Researcher: A phenylalanine stands on a strand beside a loop and a helix of our target, a single-stranded DNA-binding protein from an Actinomycetota bacterium. The binder is a nanobody, and both chains are numbered sequentially.

Target: MADNTITLVGNLTRDPELRFTANGRAVASFGIAVGRRYQVNGEWQEQTSYFNVTAWGDLGENAAASLSKGTRIVVTGRLEQREYTTREGDKRTAIDVIADELGPSPRR

Starting nanobody: QVQLQESGGGLVQAGGSLRLSCAASGNITSSNPMGWYRQAPGKEREFVAGIFLRYTSYADSVKGRFTISRDNAKNTVYLQMNSLKPEDTAVYYCAARLRGSEPHYWGQGTQVTVSS

The two are predicted to dock like this:
């Protein structure tokens, strides 16, 4: 069965938060900032995109143990859409990255 | 094989306090997720509190009343239960998950009974 895949390289925007579900399964969450550089008339420009990352089980525990705000990582995983309602009553959608693998990225 | 032994349960009046202890047979509390779960008669076992590294987590029903802590030198995890309610009556289980291991390890349980 095919599933979507995504690879992101970026820096954690905050320390991971770690929670345990009712069955004791670990889940970690954090943000990742992904930069893109390009030139306009010979001048470098930069654009940053932000993604929410969720890591389950052993991966989540390892992320919580080893990662902190600013850490540069490679994330592989899949996208999941979720719906939520704002405090104003508006329906919105969000895209979460569900991690399959996390690794260090020593590039500066 | 990890063995977990709970203690500190008993009968207490509503509004009272108890402190549960979970002694582990191995040197596991500093680097492995540890938690407390409870099961009331006729209900499914539910998460109460967990601790892993610097992180703690609580079920909504106990936030502000229960505190999980540990003493890694004694390989022991604690659950301080304050402002107890009759709804807190249950068998309380300590559980551990060794990193890189699939099985959760469970203690035998300790009864907590809160009378009104």
């Amino acid at each position: 069965m095919a599933d979507n895949t995504i690879t992101l390289v970026g820096n954690l925007t905050r320390d991971p938060e770690l929670r345990f579900t009712a069955n004791g399964r670990a889940v970690a969450s954090f943000g990742i900032a992904v930069g893109r550089r390009y030139q306009v008339n010979g001048e470098w420009q930069e654009q940053t995109s932000y993604f929410n990352v969720t890591a389950w089980g052993d991966l989540g525990e390892n992320a919580a143990a080893s990662l902190s705000k600013g850490t540069r990582i490679v994330v592989t995983g899949r996208l999941e859409q979720r719906e939520y309602t704002t405090r104003e009553g508006d329906k919105r959608t969000a895209i979460d990255v569900i991690a399959d693998e996390l690794g260090p990225s020593p590039r500066r | 094989q990890v063995q977990l032994q709970e203690s500190g349960g008993g009968l207490v009046q509503a509004g009272g306090s108890l402190r549960l202890s979970c002694a582990a047979s191995g040197n596991i509390t500093s680097s492995n997720p540890m938690g407390w779960y409870r099961q009331a008669p006729g209900k499914e076992r539910e998460f109460v509190a967990g601790i892993f590294l610097r992180y703690t987590s609580y079920a909504d029903s106990v936030k502000g009343r229960f505190t999980i802590s540990r003493d890694n030198a004694k390989n022991t995890v604690y659950l301080q239960m304050n402002s107890l309610k009759p709804e807190d009556t249950a068998v309380y289980y300590c559980a551990a998950r060794l990193r890189g291991s699939e099985p959760h390890y469970w203690g035998q349980g300790t009864q907590v009974t809160v009378s009104s």

How do they meet?

Modeller: Every structure and binding effect here is computed, with nothing measured. That phenylalanine, target F20, lies against nanobody P33, F47 and F52. In CDR2, F52 also reaches target L18 and E61, while L53 and Y55 cover target A65 and A64, respectively. From CDR3, R97 forms salt bridges with D58 and E61 on the target helix, and R99 hydrogen-bonds to its N62.

Researcher: The first candidate makes the replacements F52I and Y55W in the nanobody's CDR2. How does it fare?

Modeller: Predicted affinity falls. F52 normally rests on target L18, F20 and E61, while Y55 lies along target P16 to L18 and A64, hydrogen-bonding to the P16 and A64 backbones. A branched isoleucine or bulky tryptophan may fit poorly, but the candidate has no reliable placement to inspect.

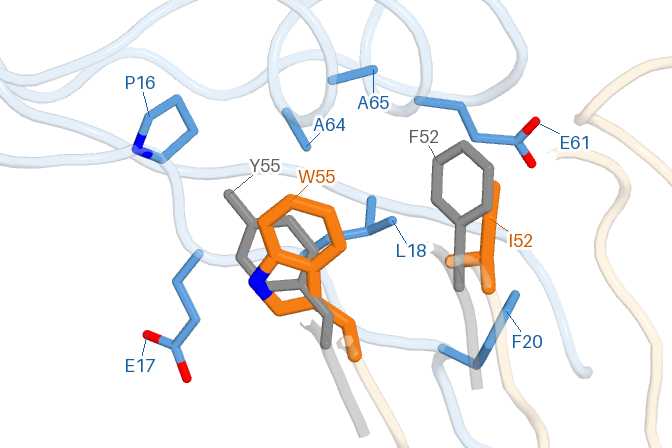
F52I and Y55W near target P16, L18, F20 and A64, with old side chains gray, new ones orange and target residues blue. Only one of the repeated predictions is pictured each time, with dashes for its possible hydrogen bonds; some don't hold up in repeat predictions, and the text doesn't count them.

Researcher: What about P33V in CDR1?

Modeller: Predicted affinity is essentially unchanged. Valine, also small and nonpolar, keeps proline's contact with target F20 and adds E61. Elsewhere, gains and losses may cancel: nanobody H104 finds the target G24 backbone, for example, while Y55 loses its bond to target P16. The starting sequence remains the working design.

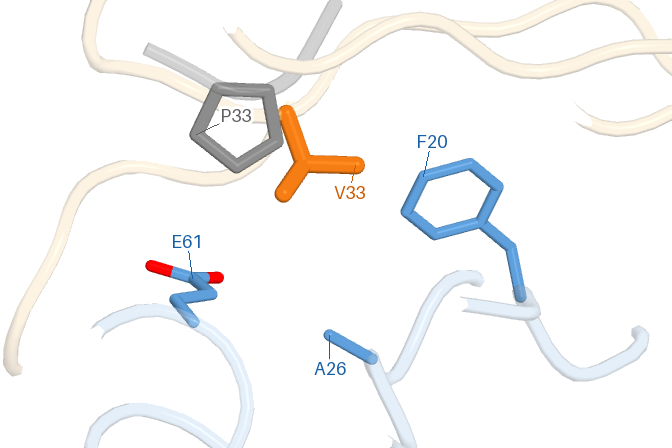
P33V beside target F20, A26 and E61.

Researcher: And Y55Q in CDR2 with R99Q in CDR3?

Modeller: This is a poorer predicted binder. Glutamine can hydrogen-bond, but it lacks the ring that Y55 lays against target L18 and A64, and has less reach than the arginine bonding to target N62. Either loss could matter, and the new contacts are uncertain.

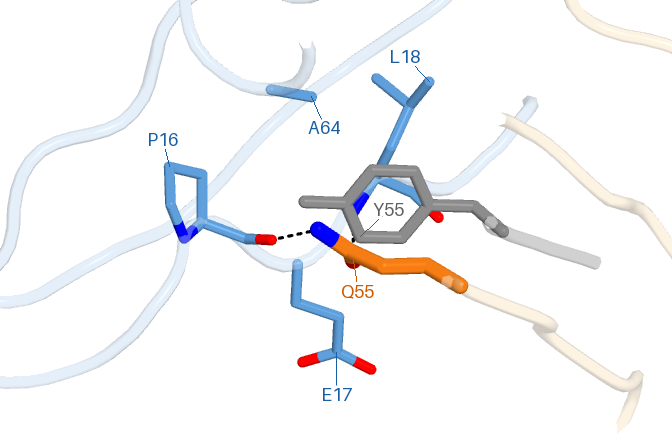
Y55Q with target P16, E17, L18 and A64.

Researcher: Suppose Y55W comes with H104N in CDR3?

Modeller: Predicted affinity decreases, and the complex cannot be placed with confidence. H104 only grazes target N23 and G24, so I suspect that tryptophan is too large for the tyrosine's place by target L18 and A64. Neither tryptophan candidate isolates it, though.

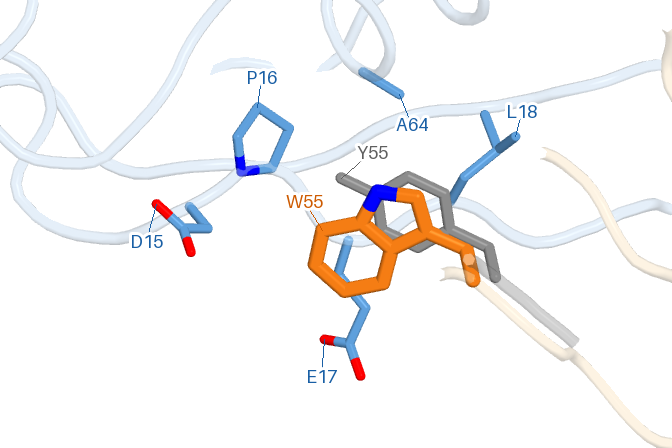
Y55W near target D15, P16, L18 and A64.

Researcher: What happens with I51V and Y55F, both in CDR2?

Modeller: It is predicted to bind about as well as the working design. Position 51 just brushes target F20 with either side chain. Phenylalanine gives up the tyrosine's backbone bonds and its contact with target P16 and E17, but stays against L18 and A64. That suggests the ring matters more than the hydroxyl. Neither replacement is kept.

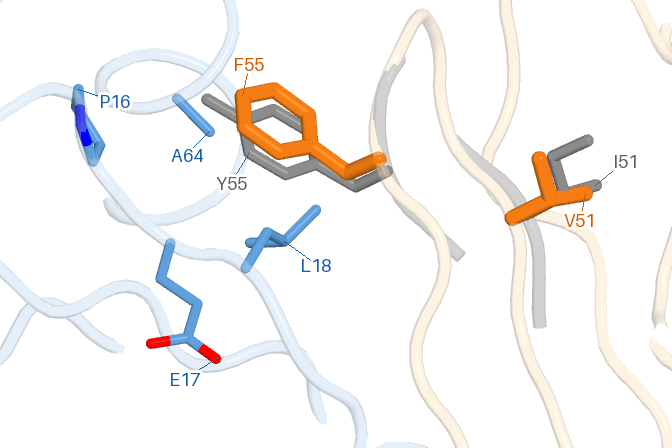
Y55F and I51V, shown with target P16, E17, L18 and A64.

Researcher: How about G50D in CDR2 with R99Q?

Modeller: The pair is predicted to bind worse. G50 sits at the edge of target F20, where aspartate could force a charge against a nonpolar ring, and R99Q removes the arginine that bonds to target N62. Without a dependable structure, both explanations are tentative.

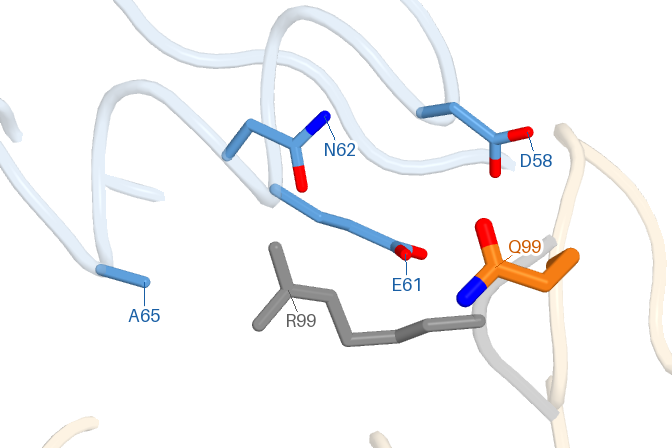
R99Q laid onto the earlier design's pose, near target D58, E61 and N62.

Researcher: What do S57G in CDR2 and G100N in CDR3 do?

Modeller: Predicted affinity rises, and this becomes the working design. Serine leans on target R19, whereas glycine only skims F20. At position 100, a glycine scarcely reaching target D58 becomes an asparagine whose amide hydrogen-bonds to N62. Framework F47 gains target N23 and G24, while nanobody P33, Y37 and Y55 lose target F20, G24 and P16, respectively. The nanobody seems to settle differently, and the credit belongs to the pair.

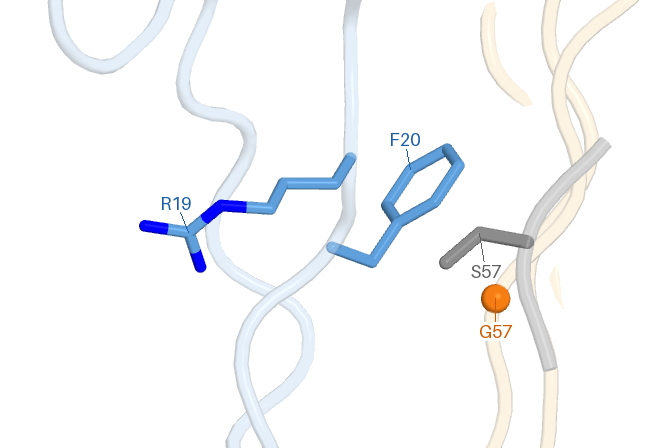
S57G beside target R19 and F20.

Researcher: From there, what about F52M and G57L in CDR2?

Modeller: Predicted affinity falls sharply, with no trustworthy arrangement of the complex. Flexible methionine replaces the flat ring against target L18 and E61, and leucine adds bulk where glycine passes close to target F20. Lost packing or crowding could be responsible.

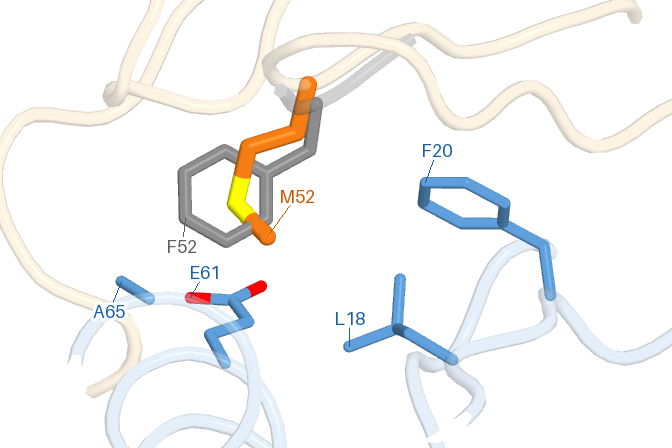
F52M laid onto the earlier design's pose, among target L18, F20, E61 and A65.

Researcher: And I51V alone?

Modeller: Predicted affinity holds steady. Both side chains have only glancing contact with target F20, so the missing carbon apparently contributes little. The working design keeps isoleucine.

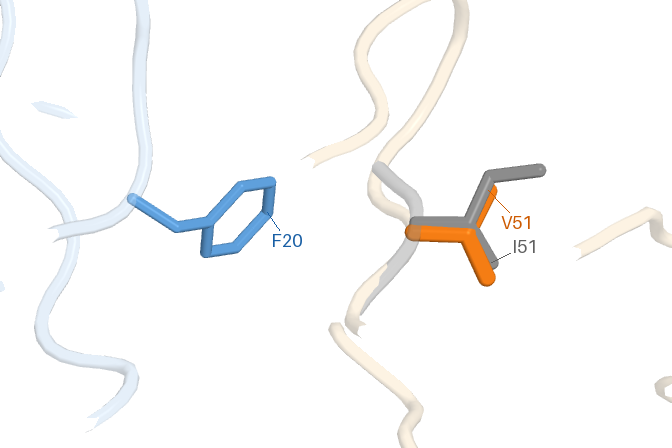
I51V with target F20.

Researcher: What comes of A59S in CDR2 with R99A?

Modeller: That makes a poorer predicted binder. Serine gains only a faint touch on target A22, where alanine has no consistent contact. At position 99, alanine cannot hydrogen-bond to target N62 and loses steady contact altogether. That is the likelier cause, although the replacements come together.

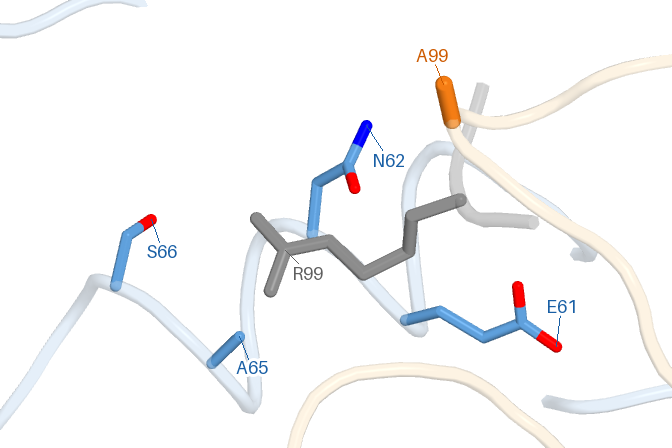
R99A near target E61, N62, A65 and S66.

Researcher: How does G57Y with R99V compare?

Modeller: It is predicted to bind much worse. Tyrosine puts a large ring where glycine sits beside target F20, and valine has no polar group to offer target N62. Both look unfavorable, but the modelled placement is too uncertain to confirm either.

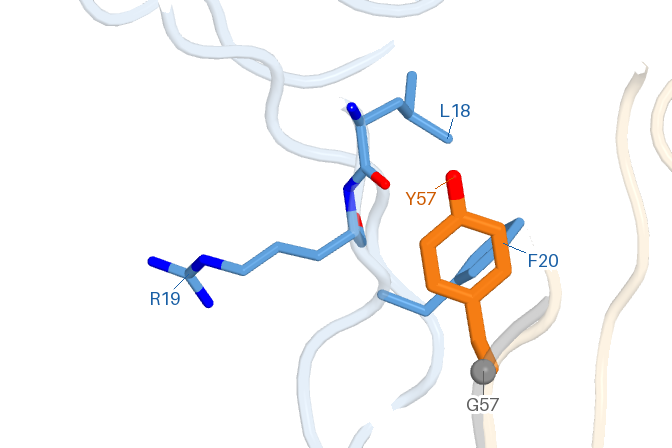
G57Y laid onto the earlier design's pose, beside target L18, R19 and F20.

Researcher: What if both CDR3 arginines change, with R97N and R99Y?

Modeller: Predicted affinity decreases. Short, neutral asparagine cannot reproduce the salt bridges to target D58 and E61, and tyrosine may not suit the bond to N62. No convincing complex emerges, but removing positive charges opposite an acidic helix is a plausible cost.

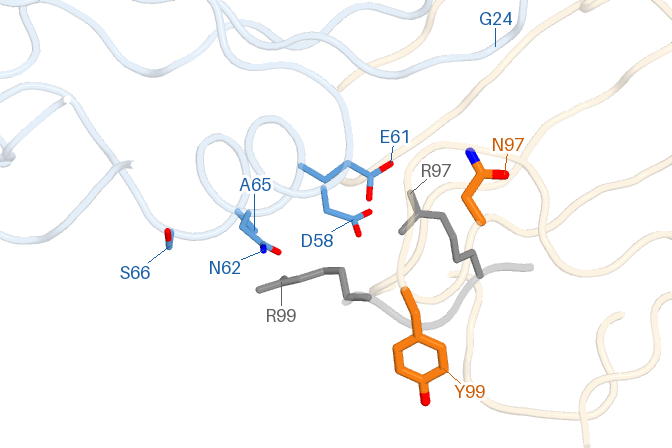
R97N and R99Y near target D58, E61 and N62.

Researcher: And G57R with R97K?

Modeller: This is a far poorer predicted binder, again without a reliable structure. Lysine retains the charge that position 97 presents to target D58 and E61. Arginine at 57 brings bulk beside target F20 and a like charge near R19. I suspect that replacement more, though the pair cannot settle it.

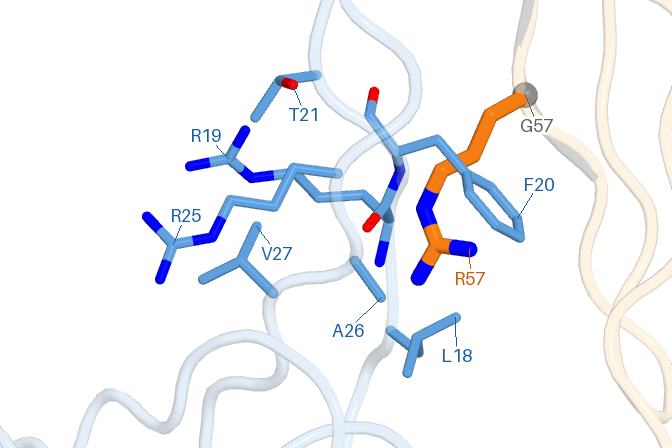
G57R laid onto the earlier design's pose, near target L18, R19, F20 and T21.

Researcher: What about Y55I with G57L?

Modeller: Predicted affinity falls steeply. Isoleucine removes the ring against target E17, L18 and A64, along with the hydroxyl available to P16. Leucine again replaces the glycine by target F20. The new contacts are unresolved, but bulk at 57 recurs in these large losses.

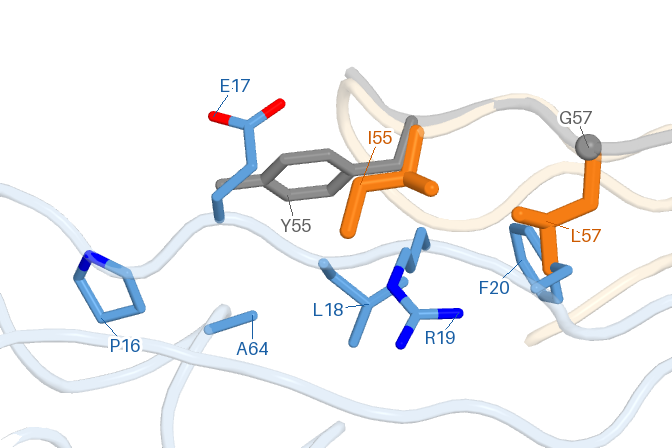
Y55I and G57L laid onto the earlier design's pose, along target P16 to F20 and A64.

Researcher: How do Y55F and R97K do together?

Modeller: Predicted affinity increases greatly, and both enter the working design. Phenylalanine stays against target E17 and L18, without the bond to P16 or, in this model, the A64 contact. Lysine preserves the salt bridges to target D58 and E61 and also nestles against E61. It may fit the acidic pair more snugly, but neither replacement is tested alone, and these modest contact changes hardly explain so large a gain.

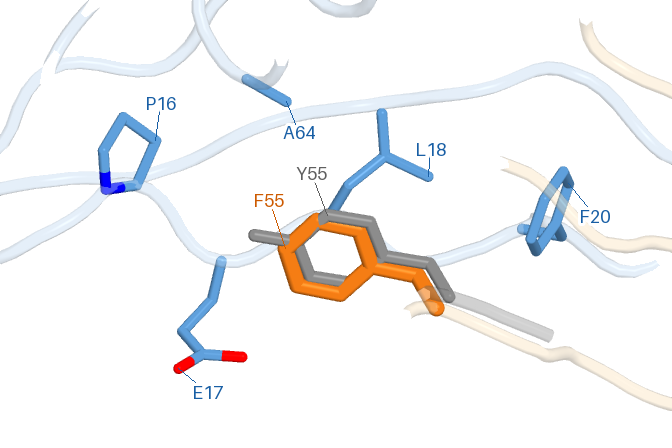
Y55F with target P16, E17, L18, F20 and A64.

Researcher: What does P33N do in CDR1?

Modeller: The candidate is predicted to bind better, so asparagine is carried forward. Proline by now simply rests against target E61, whereas asparagine hydrogen-bonds to it. This replacement stands alone and earns the credit. An amide donor probably suits that carboxylate better than a nonpolar side chain, which also fits the lack of change with valine earlier.

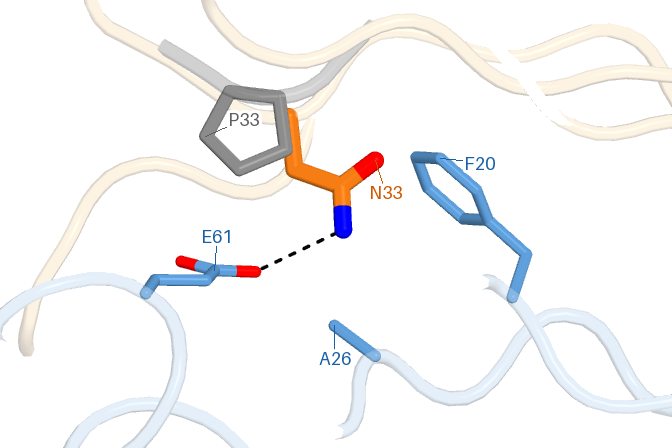
P33N beside target F20, A26 and E61.

Researcher: And F52L with L53R in CDR2?

Modeller: Predicted affinity decreases sharply. Leucine at 52 keeps target L18 and E61 and adds A65. Arginine at 53 retains the A65 contact and bonds to the target A64 and A65 backbones. Elsewhere, though, nanobody F47 loses target A22, R54 loses its bond to the target P16 backbone, and R99 loses its bond to target N62. The local gains may come at the expense of the overall fit.

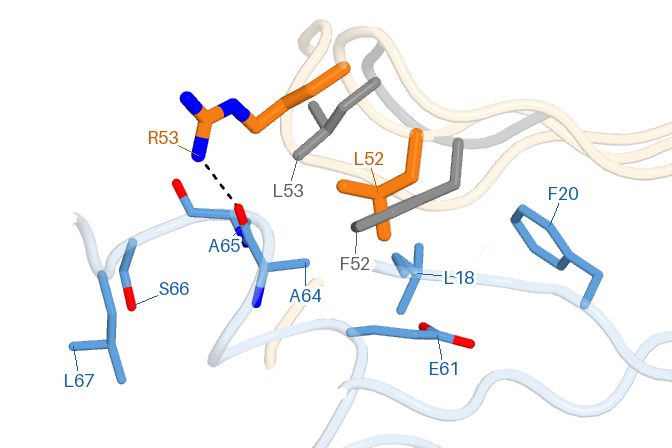
F52L and L53R among target L18, F20, E61, A64 and A65.

Researcher: What about N33F with F55Y?

Modeller: It is a much poorer predicted binder. Phenylalanine at 33 meets target F20 but gives up the hydrogen bond to E61. Tyrosine keeps target L18 and A64, loses E17 and regains the P16 backbone bond, while nanobody R54 loses its own bond there. Trading a polar partner for bulk near target E61 may hurt, but the tyrosine could contribute too.

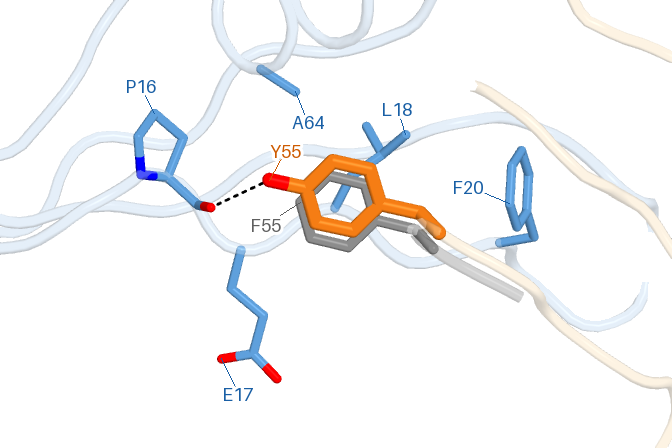
F55Y near target P16, E17, L18, F20 and A64.

Researcher: And G57S with R99Q?

Modeller: Predicted affinity falls a long way. Serine gains contact with target R19 and F20, including a bond to the F20 backbone, while glutamine only brushes target N62. Nanobody N33 and Y37 gain target F20 and G24, respectively, but F47 loses target N23 and G24, and R54 loses target P16. This partly resembles the starting arrangement, so serine may shift the nanobody while glutamine weakens its hold on the helix.

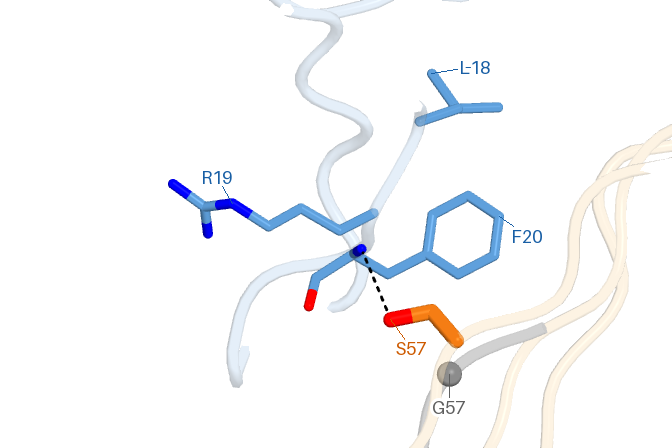
G57S beside target L18, R19 and F20.

Researcher: Which design comes out best overall?

Modeller: The working design, carrying P33N, Y55F, S57G, R97K and G100N. It is predicted to bind far better than the start, with moderate confidence in its interface.

Its sequence is: QVQLQESGGGLVQAGGSLRLSCAASGNITSSNNMGWYRQAPGKEREFVAGIFLRFTGYADSVKGRFTISRDNAKNTVYLQMNSLKPEDTAVYYCAAKLRNSEPHYWGQGTQVTVSS

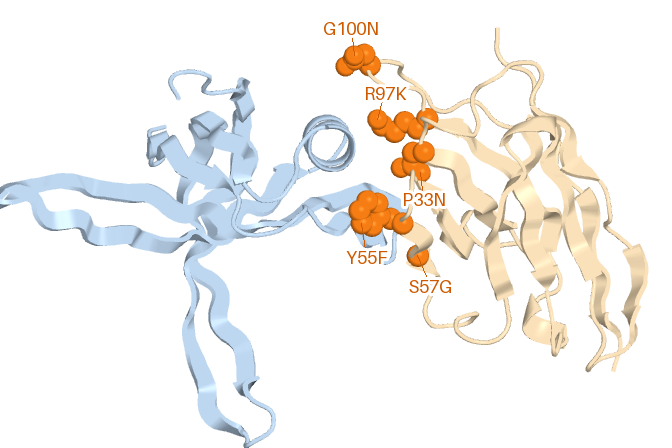
The whole final complex, with the target pale blue, the binder pale orange and side chains that differ from the start as orange spheres.

Researcher: So what does this target want from a binder?

Modeller: The predictions favor positive charge and hydrogen-bond donors facing the helix: nanobody K97 for target D58 and E61, N33 for target E61, and R99 for target N62. Nanobody N100 arrives with a bond to N62 as well, although it is not among the final model's main contacts.

Alongside these, they favor nonpolar cover. Nanobody F47 lies over target F20 and the A22 to G24 turn, F52 and F55 flank target L18, and L53 covers target A65. Nanobody R54 bonds to the target P16 backbone, so position 55 appears to need a six-membered ring but no hydroxyl. Glycine is favored at 57, beside target F20.

They argue against adding a side chain at 57, losing the charge at 97, replacing R99 or F52, or putting tryptophan at 55, although all those warnings come from paired replacements. An extra local contact is worth little if the rest of the interface loosens to accommodate it.